The nanobody in this design covers a mixed surface on the ribosomal silencing factor RsfS. Beta strands offer a largely hydrophobic patch with a few acidic side chains, a helical region adds aromatic rings, and loops complete the site.

RsfS sequence: MQAEQLKDLVVTALENIKAQDVSVIDVRDRTSVTDYMVLASGTSSRHVKSLADSVVSDAKDQGVKANNVEGAGGSDWILVDLGDVVVHLMMPAAREFYDLERFWRDAPDVGAAGSE

Starting nanobody: EVQLLESGGGEVQPGGSLRLSCAASGFILAYFPMSWYRQAPGKQREWVSVIPFVGPPYYAESVKGRFTISRDNAKNTLYLQMSSLRAEDTAVYYCARLDSLRGGKPSHSWGQGTLVTVKP

Predicted complex (target, then binder):
Amino acid sequence: MQAEQLKDLVVTALENIKAQDVSVIDVRDRTSVTDYMVLASGTSSRHVKSLADSVVSDAKDQGVKANNVEGAGGSDWILVDLGDVVVHLMMPAAREFYDLERFWRDAPDVGAAGSE
Amino acid sequence: EVQLLESGGGEVQPGGSLRLSCAASGFILAYFPMSWYRQAPGKQREWVSVIPFVGPPYYAESVKGRFTISRDNAKNTLYLQMSSLRAEDTAVYYCARLDSLRGGKPSHSWGQGTLVTVKP
């Protein structure tokens, strides 16, 4: 399966179970280790897990087996590595932390990511 | 197995420069936000800089304009270019991968650290 087709399959799987804020980032000009990064949010840890399960299942049905799934078992962040597509599934708070790390640079007593 | 190996520390005069390296193995560095922290003797470990998996890097105010974080995805290596070094920069520098936010608490994978000493 071509990387663009796999990316489209992932987006469809996420939309079918109502993922929040789905974003696609083309990283082919930044790295050779993957082609696309897909970010999406769930409304609860259970929803985040359901999103990951759906992505893994739909990819498998099309002959793409996940290389790795990290954060399984109730994390507020799950990474699904499908090779040409890497999927980040996050609670909104975790996503805000990753996307807006600049917030806490103006409050250095909270330190880096490890202080909050 | 996730491993982070820092190198490039040493002694330097005030105003000098050093480049720290963090070789990563067991994971693809480009997939994760990566950070530098430092710990001076008798002080808490403090954040220095972060490079997100996508987007611009960020810096602690005390190092802005003097330090540059970067990565080489082909070598799976994180860097910290330090310039205009001051005595206050003397610390053990740690490479860190943010693994998760569990119950609001971040969890990191850490390297062993590399010592930077800025002599008066």

Numbering runs sequentially along each chain, without an antibody scheme. Nothing here is measured: the complexes are predicted, and each effect on binding is computed from the modelled interface. Every variant is built from, and compared with, the best design so far, called the baseline.

## Glutamate at 58

The first variant has glutamate in place of Tyr58, a CDR2 residue that hydrogen-bonds to target Arg102 and lies against Arg105. Computed binding is about the same, so tyrosine stays. An acid might seem suited to these arginines, but the variant has no reliable pose in which to check the pairing.

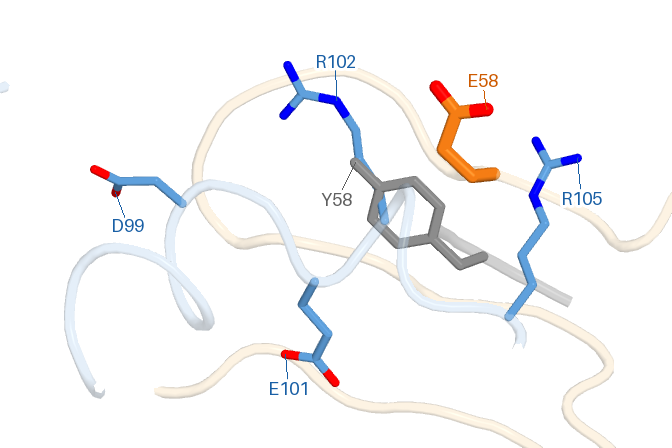
Glutamate (orange) in place of Tyr58 (gray), with target residues including Arg102 and Arg105 in blue. In every panel, a dashed line is a polar contact in that particular model; the text counts only contacts that most of the models share.

## Positions 28, 33, 58 and 106

This variant combines leucine in place of Ile28, tryptophan in place of both Pro33 and Tyr58, and serine in place of Pro106. Ile28 touches target Val33, Pro33 meets target Tyr98, Tyr58 meets the arginines, and Pro106 has no consistent partner. The result is a predicted loss. The bulky tryptophans may fit poorly, but the pose is uncertain and no single substitution can be blamed.

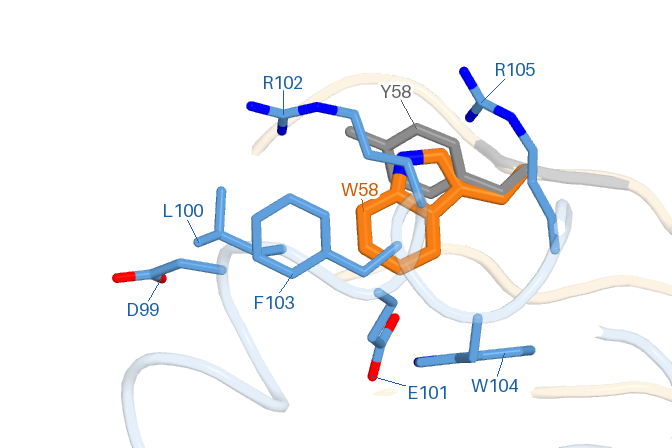
Tryptophan in place of Tyr58, laid onto the baseline pose near target Arg102 and Arg105.

## Histidine at 53

Histidine goes in place of Phe53, whose ring rests on the target's strands at Met37, Leu39 and His88. Computed binding goes down. The variant cannot be placed with confidence, but a more polar ring plausibly makes a poorer cover for this greasy patch.

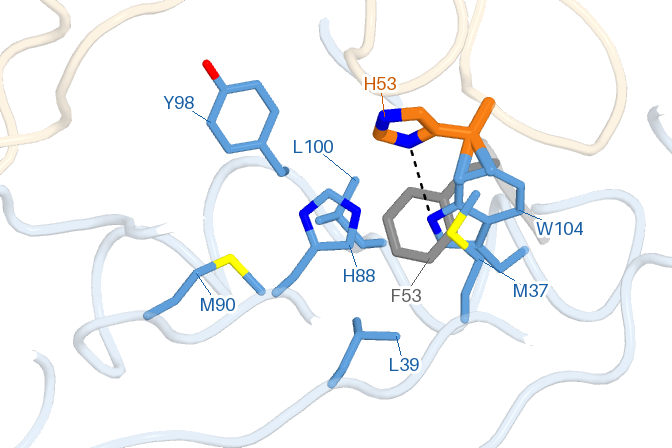
Histidine in place of Phe53, with target Met37, Leu39 and His88.

## Asparagine at 33

Next comes asparagine in place of Pro33, the CDR1 residue against target Tyr98. This gives a predicted loss, and proline stays. Without a dependable pose, the contacts cannot explain why this baseline takes it badly.

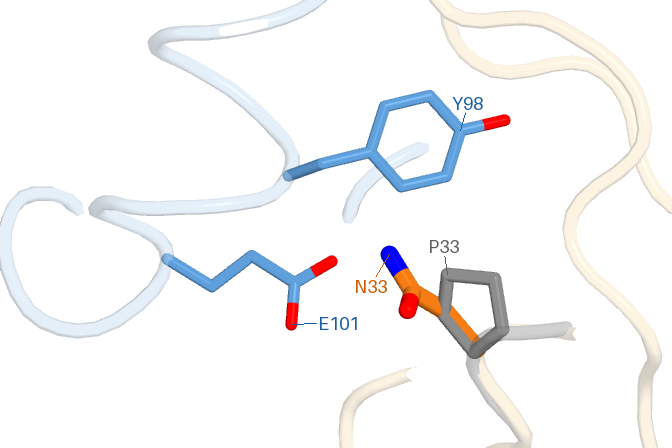
Asparagine in place of Pro33, laid onto the baseline pose near target Tyr98 and Glu101.

## Arginine at 103

In CDR3, arginine goes in place of Gly103, which has no lasting contact with RsfS. Computed binding goes up, making this the new baseline. The arginine only grazes target Asp76, while binder Phe32 picks up target Glu70 and binder Tyr58 stops leaning on target Arg102. Attraction to the nearby acid may help, as may a less flexible loop.

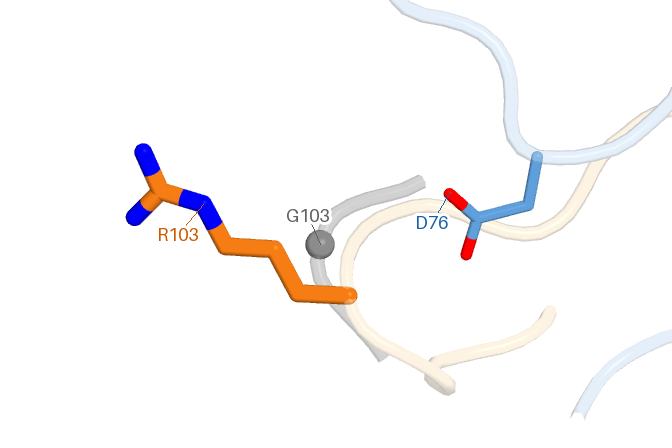
Arginine in place of Gly103, with target Asp76.

## Positions 99, 101, 105 and 108

CDR3 receives serine in place of Asp99, isoleucine in place of Leu101, arginine in place of Lys105 and phenylalanine in place of His108. Asp99 brushes target Trp77, Leu101 sits on target Ala94 and Phe97, and the others have no regular partner. Together they bring a predicted gain, and all are carried forward.

Ile101 hydrogen-bonds through its backbone to target Ser75 and Asp76 and touches Trp77, Ala94 and Phe103. Binder Phe108 meets target Trp104, and its backbone bonds to target Asp109. Ser99 and Arg105 on the binder add no contacts. A better-seated loop seems likely, though this variant cannot divide the credit.

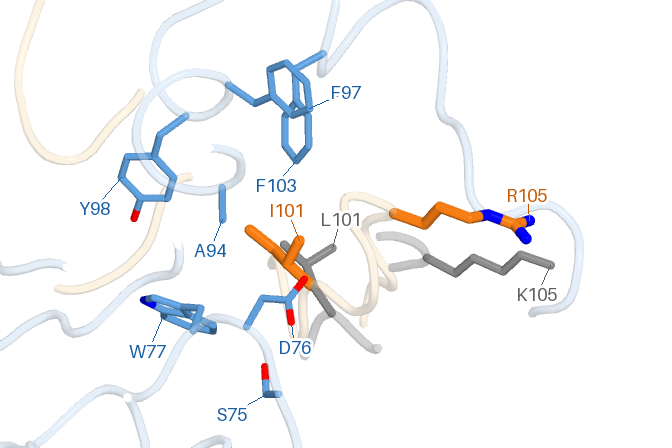
Isoleucine in place of Leu101 and arginine in place of Lys105, with target Ser75, Asp76, Trp77 and Ala94.

## Alanine at 107

Alanine goes in place of Ser107, which just reaches target Asp109. Predicted binding holds level, and serine stays. The faint contact disappears, suggesting that it contributes little.

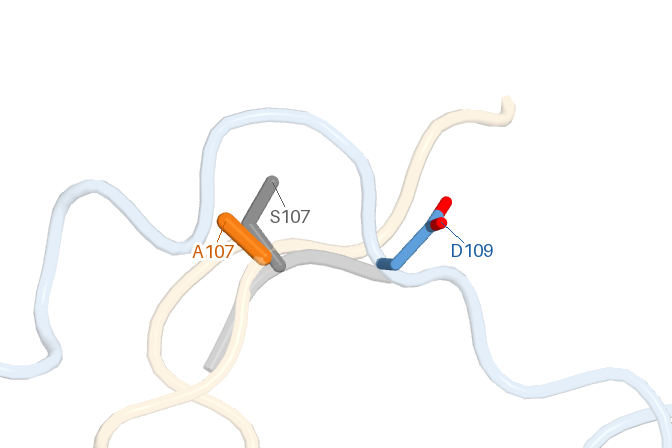
Alanine in place of Ser107, with target Asp109.

## Tyrosine at 55

This variant puts tyrosine in place of Gly55, a CDR2 residue that skims target Arg30. There is no clear change in computed binding, so the baseline stands. The ring does reach target Asp99, but an extra contact need not be a useful one.

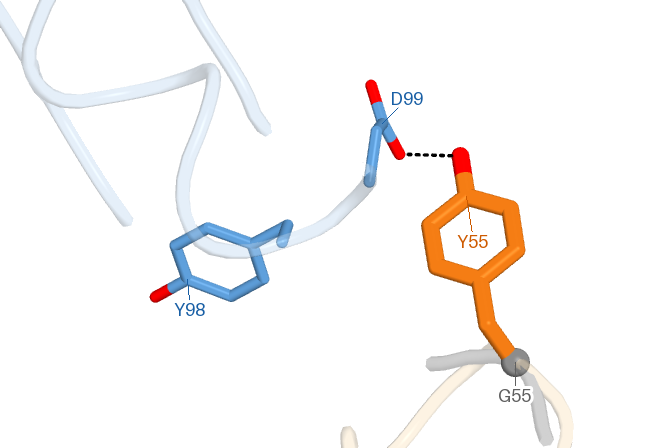
Tyrosine in place of Gly55, with target Tyr98 and Asp99.

## Arginine at 58

Arginine goes in place of Tyr58, which now lies against target Asp99 and hydrogen-bonds to its backbone. The substitution yields a predicted gain and is kept. Arginine preserves that bond, while binder Pro52 and Phe53 gain contacts with target Tyr98, and Phe53 also reaches target Met90. Positive charge may suit the nearby acids, but glutamate was neutral in the starting design, so a resettling of CDR2 is equally plausible.

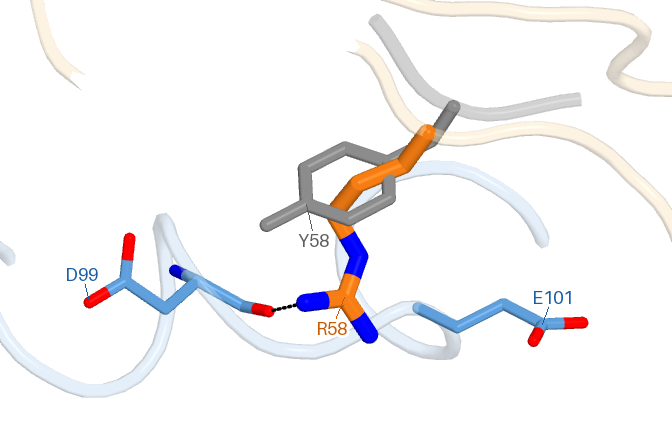
Arginine in place of Tyr58, with target Asp99 and Glu101.

## Positions 32, 99, 101 and 107

Here the binder has methionine in place of Phe32, glycine in place of Ser99, phenylalanine in place of Ile101 and arginine in place of Ser107. Phe32 covers target Glu70, Trp77 and Leu79, Ile101 pairs backbones with target Asp76, and the serines touch little or nothing. Computed binding goes down. Met32 retains only Trp77 and Phe101 lacks the backbone bond, either of which could account for the drop.

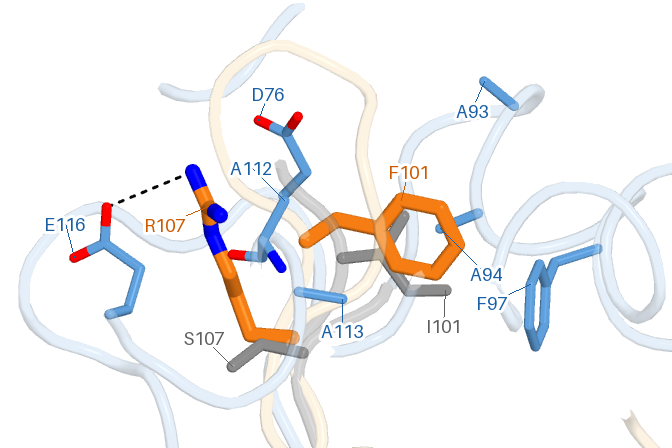
Phenylalanine in place of Ile101 and arginine in place of Ser107, with target Asp76, Phe97, Ala112 and Ala113.

## Glutamate at 50

Glutamate goes in place of Val50, which rests against target Trp104. A predicted loss follows. The glutamate finds no stable partner, the pose shifts, and binder Pro33 also leaves Trp104. A charged group is probably a poor match for the tryptophan's nonpolar face.

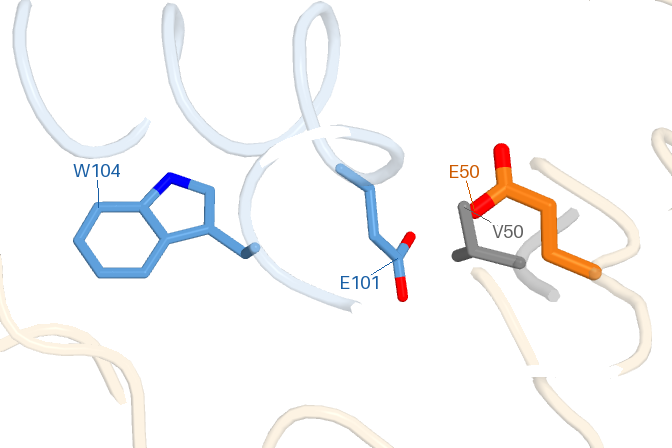
Glutamate in place of Val50, with target Glu101 and Trp104.

## Aspartate at 99

Aspartate in place of Ser99, which lightly touches target Trp77, restores the starting residue. Computed binding falls, suggesting that serine contributed to the earlier CDR3 gain. The aspartate only brushes target Ala72 and Trp77, while binder Phe53 loses its backbone bond to target Tyr98. The local contacts offer no clear explanation.

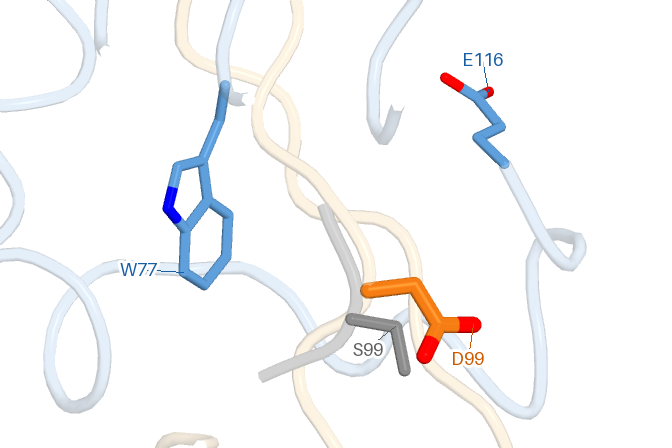
Aspartate in place of Ser99, with target Trp77 and Glu116.

## Positions 33, 101, 102 and 104

This variant carries phenylalanine in place of Pro33, proline in place of Ile101, glycine in place of Arg102 and aspartate in place of Gly104. Pro33 sits among target Trp77, Tyr98 and Trp104, and the others hydrogen-bond to the target loop from Gly73 to Asp76. The combination is a predicted loss. Phe33 keeps the aromatic neighbors, but those loop bonds vanish, a likely cause that cannot be pinned on one substitution.

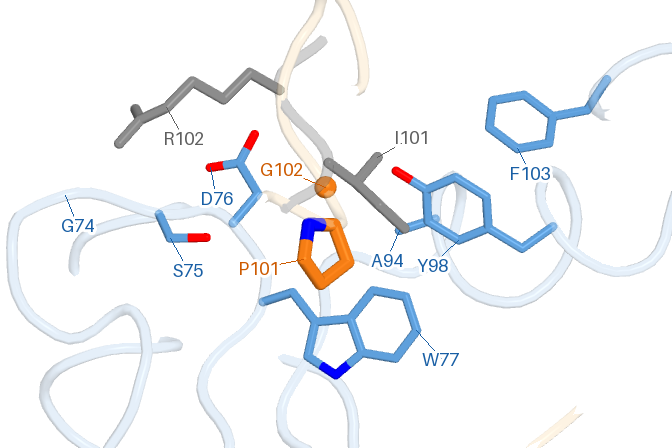
Proline in place of Ile101 and glycine in place of Arg102, with target Gly74, Asp76, Trp77 and Tyr98.

## Asparagine at 33 on the current baseline

Asparagine again goes in place of Pro33, which now touches target Trp77 and Trp104 as well as Tyr98. This time computed binding goes up, and the variant becomes the baseline. Asn33 hydrogen-bonds with target Tyr98 through both backbone and side chain, and binder Tyr31 trades a bond to target Val33 for bonds to Asp81 and His88.

Unlike proline, asparagine can donate hydrogen bonds. Since the same substitution hurt the starting design, the intervening changes presumably position it to use them.

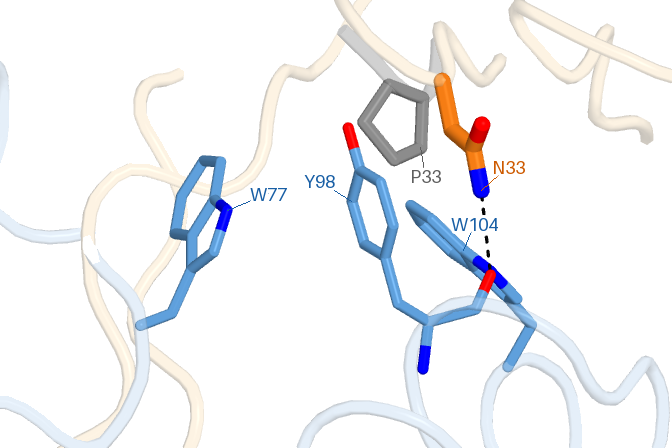
Asparagine in place of Pro33, with target Trp77, Tyr98 and Trp104.

## Glutamate at 97

Glutamate goes in place of Arg97, the CDR3 residue that forms a salt bridge with target Glu70. The predicted loss is large. No trustworthy pose emerges, but the reversal probably turns an attraction into a repulsion between acids.

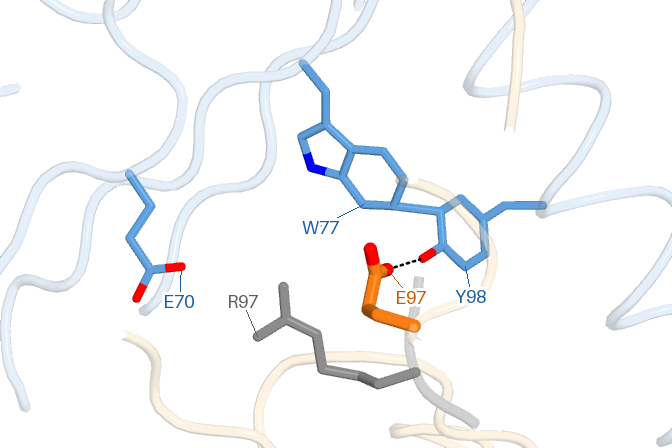
Glutamate in place of Arg97, with target Glu70, Trp77 and Tyr98.

## Positions 98, 101, 102 and 107

The substitutions are isoleucine in place of Leu98, valine in place of Ile101, tyrosine in place of Arg102 and threonine in place of Ser107. Leu98 nestles against target Trp77, Phe97 and Tyr98, Ile101 meets target Asp76 and Ala94, and the others make little or no contact. Computed binding drops. Val101 preserves its contacts, whereas Ile98 keeps only Tyr98, making the altered branching at 98 a reasonable but unproven suspect.

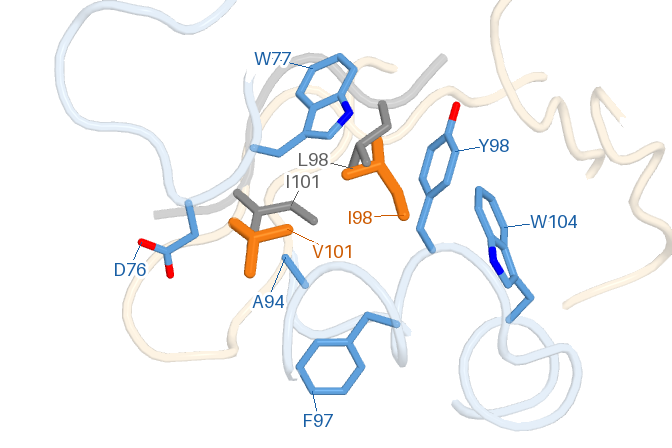
Valine in place of Ile101 and isoleucine in place of Leu98, with target Asp76, Trp77, Phe97 and Tyr98.

## Proline at 101

Now proline alone goes in place of Ile101, the backbone partner of target Asp76. The outcome is a predicted loss. Proline touches target Trp77, Ala94 and Phe97, but the backbone bond is gone, probably because proline has no amide hydrogen to donate. The earlier variants with phenylalanine or proline here also lost this bond.

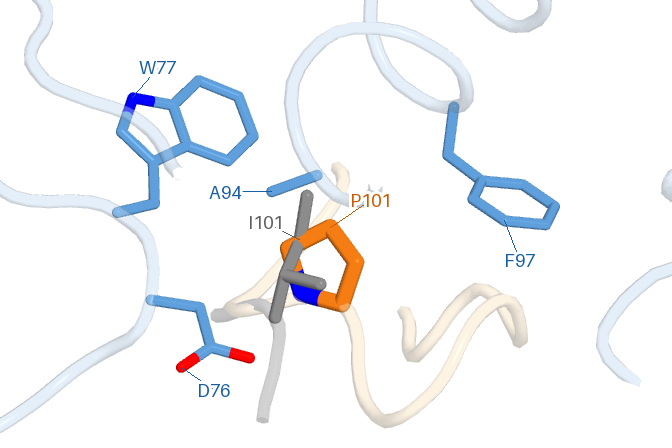
Proline in place of Ile101, with target Asp76, Trp77, Ala94 and Phe97.

## Phenylalanine at 31

Phenylalanine goes in place of Tyr31, which lies across target Val33, Thr34 and Val86 and hydrogen-bonds to Asp81. Computed binding is essentially unchanged, and tyrosine stays. The ring contacts survive without the bond to Asp81, so the ring appears to matter more than the hydroxyl.

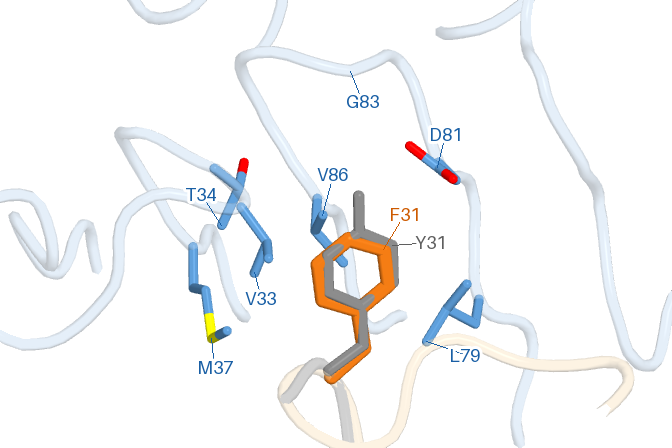
Phenylalanine in place of Tyr31, with target Val33, Thr34, Asp81 and Val86.

## Aspartate at 54

This variant has aspartate in place of Val54, which leans on target Ile25. Predicted binding goes down. The aspartate still touches Ile25 and its backbone bonds to target Arg30, but that apparently does not repay the cost of holding a charge against a hydrophobic side chain.

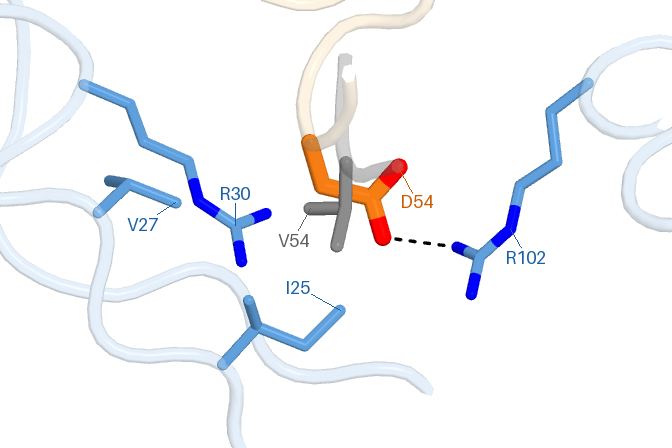
Aspartate in place of Val54, with target Ile25, Val27 and Arg30.

## What RsfS wants from a binder

The best design is the baseline that gained Asn33, which also carries Arg58, Ser99, Ile101, Arg103, Arg105 and Phe108. Its predicted gain over the start is large, and its modelled interface is moderately confident.

Final nanobody: EVQLLESGGGEVQPGGSLRLSCAASGFILAYFNMSWYRQAPGKQREWVSVIPFVGPPRYAESVKGRFTISRDNAKNTLYLQMSSLRAEDTAVYYCARLSSIRRGRPSFSWGQGTLVTVKP

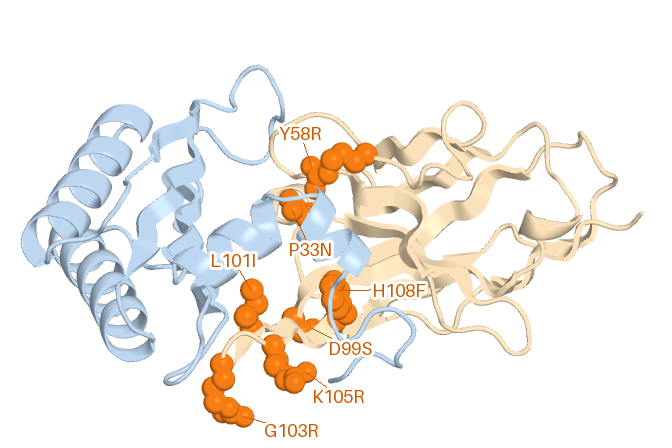
The whole final complex, with RsfS in pale blue, the nanobody in pale orange and the side chains that differ from the start as orange spheres.

The predictions favor nonpolar cover for the target's nonpolar surfaces. That means aromatic rings at binder positions 31 and 53, and probably 32, over the strands, with valines at 50 and 54 against target Trp104 and Ile25. Leucine at binder position 98 appears to suit the target's aromatic cluster, though it was never changed alone.

They also favor well-placed polar contacts: binder Arg97 opposite target Glu70, a residue at binder position 101 whose backbone can pair with target Asp76, and binder Asn33 beside target Tyr98 once the surrounding loops allow it. Arginines at binder positions 58 and 103 and serine at 99 help computed binding for less obvious reasons.

Above all, the predictions argue against reversing the charge at binder position 97. They also disfavor acids at 50, 54 and 99, histidine at 53 and proline at 101.